# Mutating an antibody against the ribonuclease VapC

Our target is VapC, a bacterial ribonuclease. The site we are looking at spans helices and loops, with arginines and lysines set among hydrophobic side chains.

Target sequence: MIVLDTHAWVWWATSSPRLSKNAAKAIHAARGVYVSAISCWEVAMLVAKGRLIFDRDVERWLELALKLPGIELVPLSLRIAVRSASLEEGFLGDPADCIIVATALEYGWVIVSKDQRIRSYPHVRAIW

Starting antibody Fv: VH: QITLKESGPTLVKPTQTLTLTCSFSGFSLSDKRVSAGWIRQPPGKALEWLALIAGNDYKYHTTSLKTRLTISKDTSKNQVVLTMTNMDPVDTATYYCARGDFELSLTPKGMDIWGQGTTVTVSS VL: ELVLTQPPSVSAAPGQKVTISCSGSSSDLSILPVSWYQQLPGTAPKLLIYDDSKRASGIPDRFSGSKSGTSATLGITGLQTGDEADYYCGTFDDKSEQYVFGGGTELTVL

Backbone model:
Amino acid sequence: MIVLDTHAWVWWATSSPRLSKNAAKAIHAARGVYVSAISCWEVAMLVAKGRLIFDRDVERWLELALKLPGIELVPLSLRIAVRSASLEEGFLGDPADCIIVATALEYGWVIVSKDQRIRSYPHVRAIW
Amino acid sequence: QITLKESGPTLVKPTQTLTLTCSFSGFSLSDKRVSAGWIRQPPGKALEWLALIAGNDYKYHTTSLKTRLTISKDTSKNQVVLTMTNMDPVDTATYYCARGDFELSLTPKGMDIWGQGTTVTVSS
Amino acid sequence: ELVLTQPPSVSAAPGQKVTISCSGSSSDLSILPVSWYQQLPGTAPKLLIYDDSKRASGIPDRFSGSKSGTSATLGITGLQTGDEADYYCGTFDDKSEQYVFGGGTELTVL
């Protein structure tokens, strides 16, 4: 079971060469591939700020990206929200990263992420 | 061939408002995939980014000058305009406009096309 | 806010190789795409490298870019006197919502 960070999810959904070969292997091999609801918010924000451009409305794009084979949406639960505010040992990620890390910790999942802050955090397992 | 040309005053007095125009040739600013922006370079100093307008008209400004800067786009004239209020001698610089090109992923390309620059002197 | 640090100057003989570093003040640089610009004396900057390692159109393959962790590197092989210029790294810092340039590196070909 794995959870994708926002960048990894967008690169997977767009078949981007920026997704590492090791990350692509992990996604192909996983029995469950999860995406946090916070990643939907991040994508929408990047589109609103002109940093991402799709050939369709962002809500429609997100619907299709969530229907990719093996992809499952994880809602932001009360437990995950509270846990994200109390991550140990000074995790330096932004709020969205905190939620994705908390999601991984709650379920014991591995995170697929290029982000060095996530990859160096000792309490979570990361693949890149 | 795509070219950018800066135009505006080369001499302004302290406290005046500077207005610079960047005119695009060979490319349409109605293309949502690209952004346009302004960079300055004081004599003998490093490049300083000022402002950016994205393809969807979202705007970014350098934090230190945010209250002095306005950036806008007129797609009918194929122009990007920078306004900078309350000019001071330290704002003397060469001002460049530049274009960025977005990939579909989370990364803007760098500034792939630059104007030749226009030198603005701020003195009494 | 992200700061990009470059050496103030580098030099090498014609035909040699030189590298120019660009170090980020935070780990954000590991996920932010880095671009490199060349500014010949008295001219506007020109894009050399984007997305860490991709050459801009018309840039010869003796210019290369790479990134490891929080440090990006521009490599120039087969140095020519025409390569004497200032070189800047740059990236868009998502957290501060600003484009950031490094302080620039003056390359001298001796």

Every structure and binding outcome here is a computational prediction rather than a measurement. Numbering is sequential along each chain. Antibody residues carry a VH or VL label, and the others belong to VapC.

At the outset, CDR-H2 meets V47 through R51, CDR-H3 reaches R18, L46 and L52, and acidic VL residues pair with R18, K49, R51 and R117. We compare each variant with the baseline, the best design so far.

## T to S at VH position 107

VH T107, in CDR-H3, rests against R18 and hydrogen bonds to it. With serine there, predicted affinity hardly moves, and the baseline stays. Serine makes no lasting contact, so the threonine's bond probably contributes little.

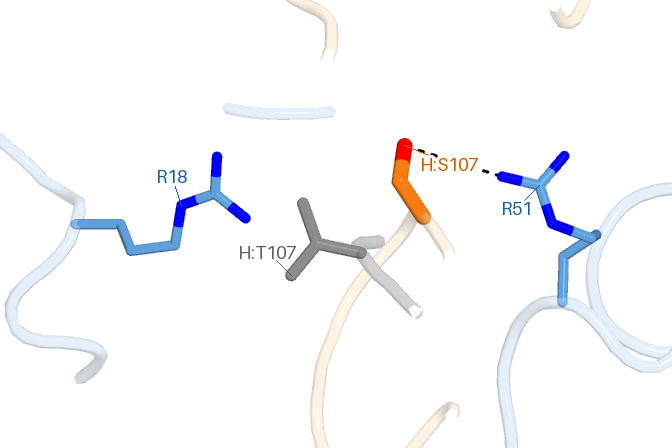
T to S at VH position 107 near R18 and R51, with the old side chain gray, the new one orange and target residues blue. The close-ups each come from a single predicted structure, whose polar contacts are dashed; the discussion ignores those that don't recur across predictions.

## K to D at VH position 32

This mutation reverses the charge of VH K32, a CDR-H1 residue that grazes I53. It is predicted to be harmless but no improvement, so we keep lysine. Aspartate also grazes I53, while VH R33 settles against that residue. Position 32 seems too peripheral for its charge to matter.

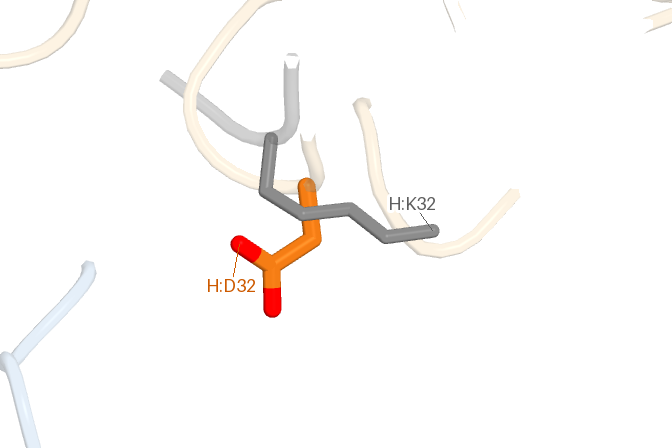
K to D at VH position 32, with no target residue near enough to draw.

## A to L at VH position 54, L to V at VH position 106, D to T at VL position 52

These mutations come together. VH A54 lies against G50, VH L106 contacts H7, L46 and L52, and VL D52 brushes K114. The variant is expected to be a far weaker binder, and we drop it. It has no reliable modelled pose, so contacts cannot tell us which mutation is responsible.

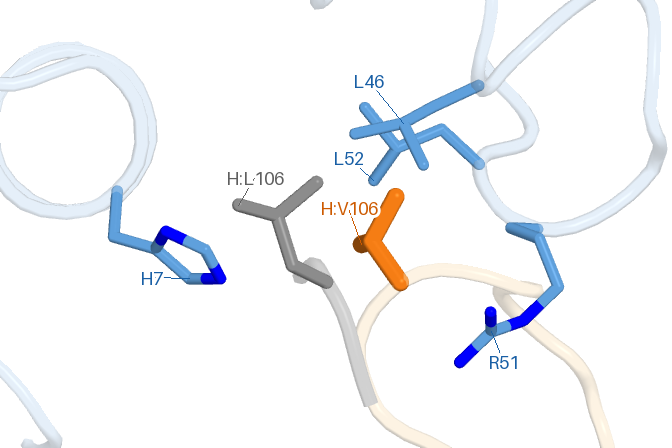
L to V at VH position 106, overlaid on the earlier pose beside H7, L46, R51 and L52.

## Y to D at VH position 58

In CDR-H2, VH Y58 leans on K49. When it becomes aspartate, predicted affinity falls sharply, so tyrosine stays. No dependable pose emerges. An acid beside a lysine sounds attractive, but the ring's packing along the lysine's carbon chain may be worth more.

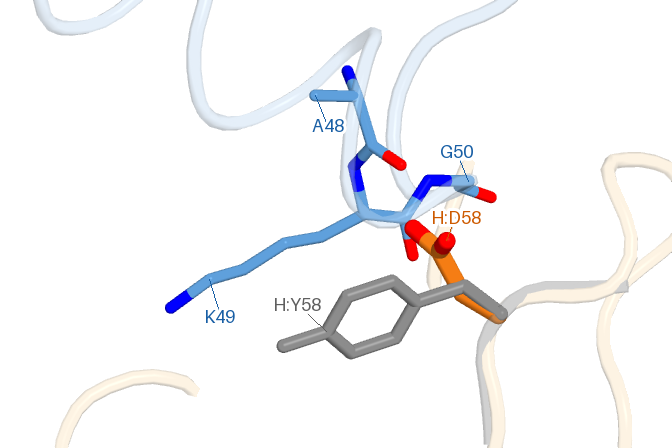
Y to D at VH position 58, overlaid on the earlier pose beside A48, K49 and G50.

## F to L at VH position 102

Back in CDR-H3, VH F102 touches G50, R51 and I53. Leucine here is expected to enhance affinity, and this variant becomes the baseline. VH L102 sits against R51 and hydrogen bonds to it through its own backbone. The smaller side chain probably lets the loop settle differently on the target.

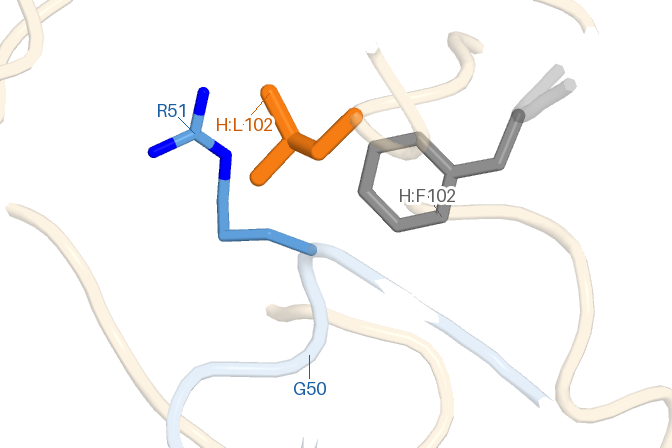
F to L at VH position 102 near G50 and R51, with the old binder overlaid on the new pose.

## E to D at VH position 103

Next door, VH E103 now contacts R51 and L52. Shortening it to aspartate is predicted to be helpful, and we carry that forward. VH D103 rests on I53, and VH L104 gains contact with L46. Since the charge is unchanged, the benefit likely comes from how the loop fits.

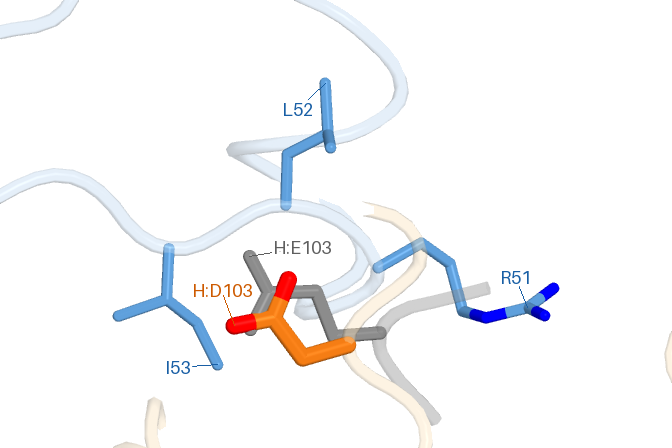
E to D at VH position 103, with R51, L52 and I53.

## S to N at VH position 35

VH S35, in CDR-H1, has no consistent partner on the target. Asparagine leaves predicted affinity about level, and the baseline holds. The longer side chain just reaches G50, apparently too lightly to count.

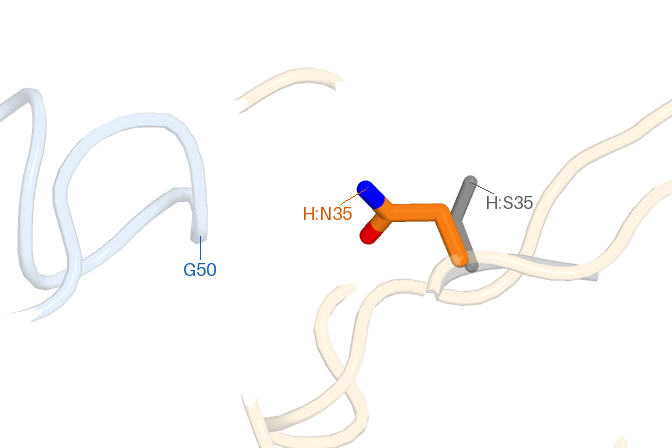
S to N at VH position 35, beside G50.

## L to Y at VH position 104

VH L104 nestles against L46 and R51, and its backbone hydrogen bonds to W11 and to the backbone of R51. The tyrosine variant is expected to bind about equally well, so leucine remains. Tyrosine keeps those bonds, adds a backbone bond to R18, and contacts H7, V10, L46 and L52. There seems to be room for a ring, though the extra contacts bring no clear gain.

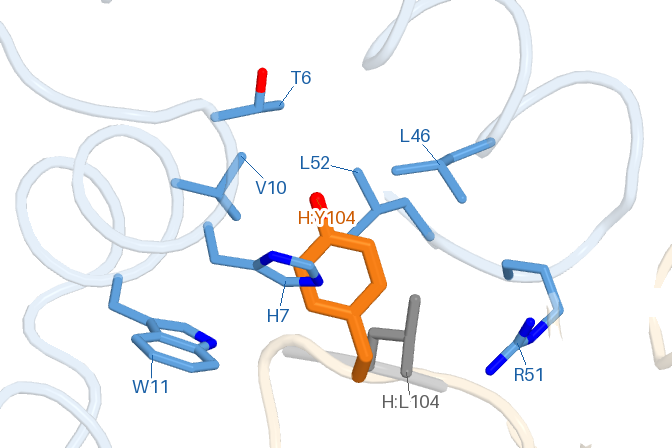
L to Y at VH position 104, among H7, V10, W11, L46, R51 and L52.

## L to Y at VH position 106

In this baseline, VH L106 hydrogen bonds to R18 through its backbone. Tyrosine is predicted to be neutral, and the baseline is unchanged. It only skims R18, which suggests the ring finds little to hold in this setting.

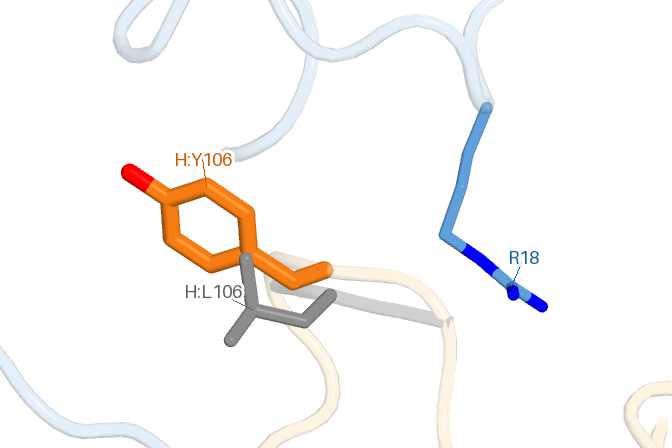
L to Y at VH position 106, next to R18.

## L to Y at VH position 106, P to D at VH position 108, P to A at VL position 33

Now the same tyrosine arrives with two proline replacements. Beforehand, VH L106 has its backbone bond to R18, VH P108 grazes R18, and VL P33, in CDR-L1, makes no stable contact. Predicted affinity rises, and all three mutations enter the baseline.

VH Y106 lies on S16 and P17, VH D108 forms salt bridges with R18 and R51, and VL A33 brushes R18. Elsewhere, VH L104 picks up L52 and VL I31 picks up H7. The salt bridges are a plausible explanation, given that tyrosine alone changes little, but neither proline replacement is tested separately.

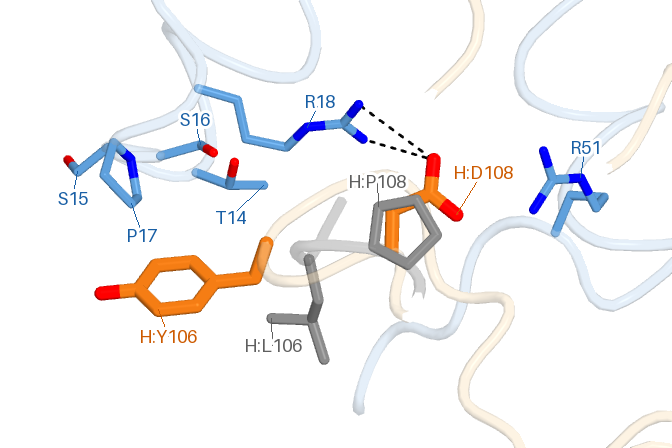
L to Y at VH position 106 and P to D at VH position 108, near S16, P17, R18 and R51.

## S to Y at VL position 30, A to E at VL position 33, D to E at VL position 94

VL S30 hydrogen bonds to the backbone of Q116, VL A33 lightly touches R18, and VL D94 pairs with R51. Changing all three is expected to reduce affinity greatly, and we keep none.

VL Y30 contacts Q116 and R117 without that hydrogen bond, VL E33 finds no steady partner, and VL E94 retains the salt bridge. VH L102, VH D103 and VH L104 each lose a contact, so the disturbance may spread to CDR-H3. We cannot single out one mutation.

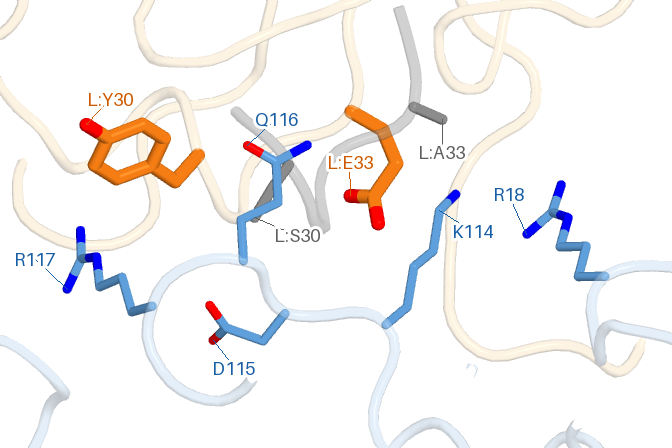
S to Y at VL position 30 and A to E at VL position 33, with R18 and K114 through R117.

## L to D at VH position 102

VH L102 holds R51 by packing and a backbone hydrogen bond. Aspartate in its place is predicted to be harmful, so leucine stays. VH D102 has no stable contact, and VH Y106 and VH D108 lose some packing too. Leucine outdoes both phenylalanine and aspartate, which suggests a preference for a medium-sized hydrophobic side chain.

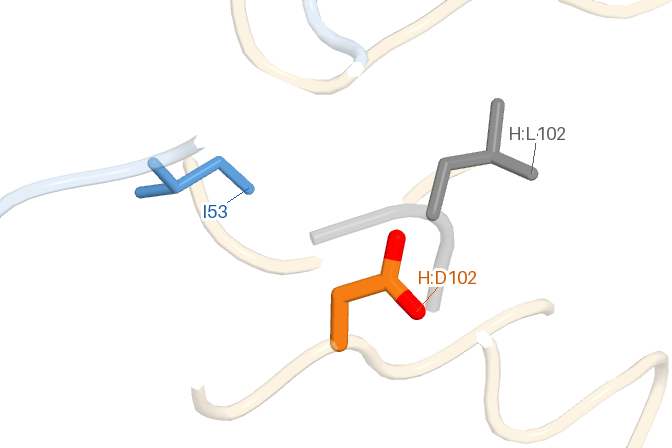
L to D at VH position 102 near I53, with the old binder overlaid on the new pose.

## Y to Q at VH position 58

We return to VH Y58, still against K49, this time with glutamine. The variant is expected to be a much weaker binder and is set aside. Glutamine scarcely reaches A48 and K49, and VL E97 loses its packing against K49. With both acidic and neutral replacements faring badly, the missing ring is the likely common cause.

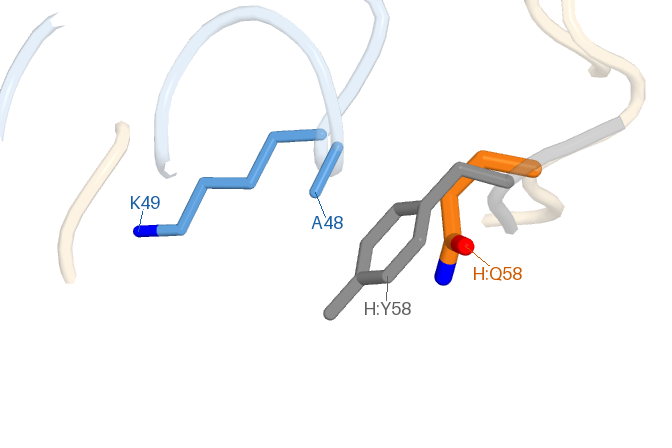
Y to Q at VH position 58, beside A48 and K49.

## L to D at VH position 104

VH L104 now touches L46, R51 and L52, with backbone bonds to W11, R18 and R51. Put aspartate there and predicted affinity falls, so the baseline stands. VH D104 contacts F54 instead, and its loop neighbors lose contacts with R51, I53 and S16. A largely hydrophobic patch that accepts leucine or tyrosine probably resists burying a charge.

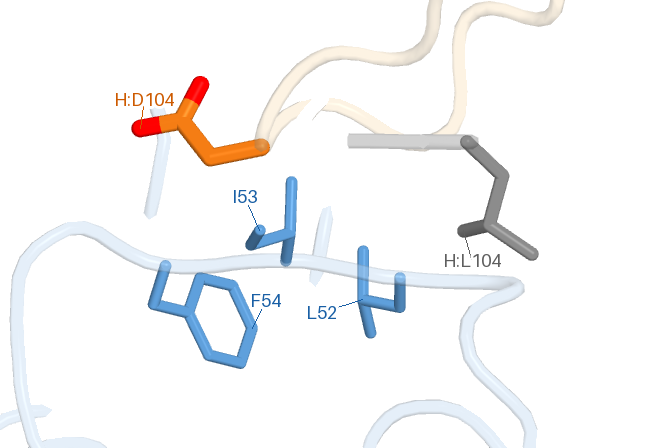
L to D at VH position 104 near L52, I53 and F54, with the old binder overlaid on the new pose.

## F to E at VL position 92

VL F92, in CDR-L3, rests against R51. Glutamate is expected to reduce affinity, and we retain phenylalanine. VL E92 still touches R51 and even adds a salt bridge, but VH L104 loses L52, and VH Y106 loses S16 and P17. The ring may help support the arrangement of CDR-H3.

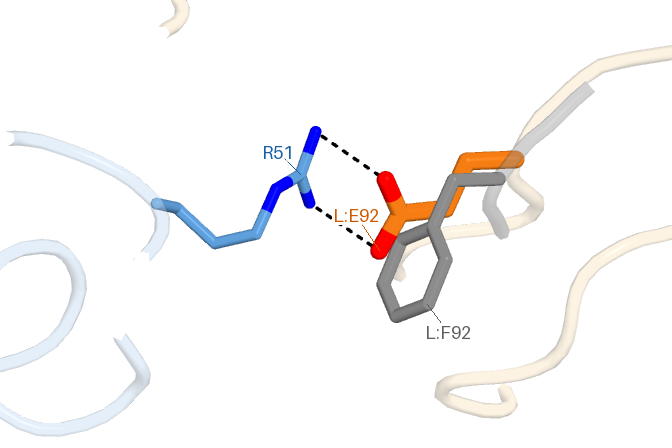
F to E at VL position 92, next to R51.

## The resulting design and what VapC asks of a binder

The best design carries F to L at VH position 102, E to D at VH position 103, L to Y at VH position 106, P to D at VH position 108 and P to A at VL position 33. It is expected to be a far stronger binder than the start, and its interface is modelled with confidence.

Final sequence: VH: QITLKESGPTLVKPTQTLTLTCSFSGFSLSDKRVSAGWIRQPPGKALEWLALIAGNDYKYHTTSLKTRLTISKDTSKNQVVLTMTNMDPVDTATYYCARGDLDLSYTDKGMDIWGQGTTVTVSS VL: ELVLTQPPSVSAAPGQKVTISCSGSSSDLSILAVSWYQQLPGTAPKLLIYDDSKRASGIPDRFSGSKSGTSATLGITGLQTGDEADYYCGTFDDKSEQYVFGGGTELTVL

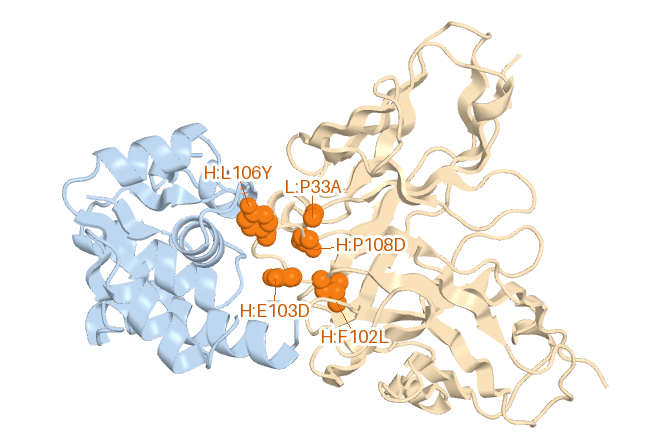
The whole complex, with VapC pale blue, the antibody pale orange and the mutated side chains as orange spheres.

The predictions favor an interface centered on CDR-H3: leucine at VH 102 against R51, the shorter acid at VH 103, and leucine or tyrosine at VH 104 against L46 and L52. They favor VH Y106, VH D108 and VL A33 as a set, with the aspartate bridging R18 and R51. Around this core, they prefer aromatic rings at VH 58 and VL 92, while VL D28, VL D51, VL D52, VL D94 and VL E97 pair with the site's positive charges.

What they discourage is trading packing for charge. Although the site is rich in arginine and lysine, an acid at VH 58, VH 102, VH 104 or VL 92 lowers predicted affinity, even where it gains a salt bridge.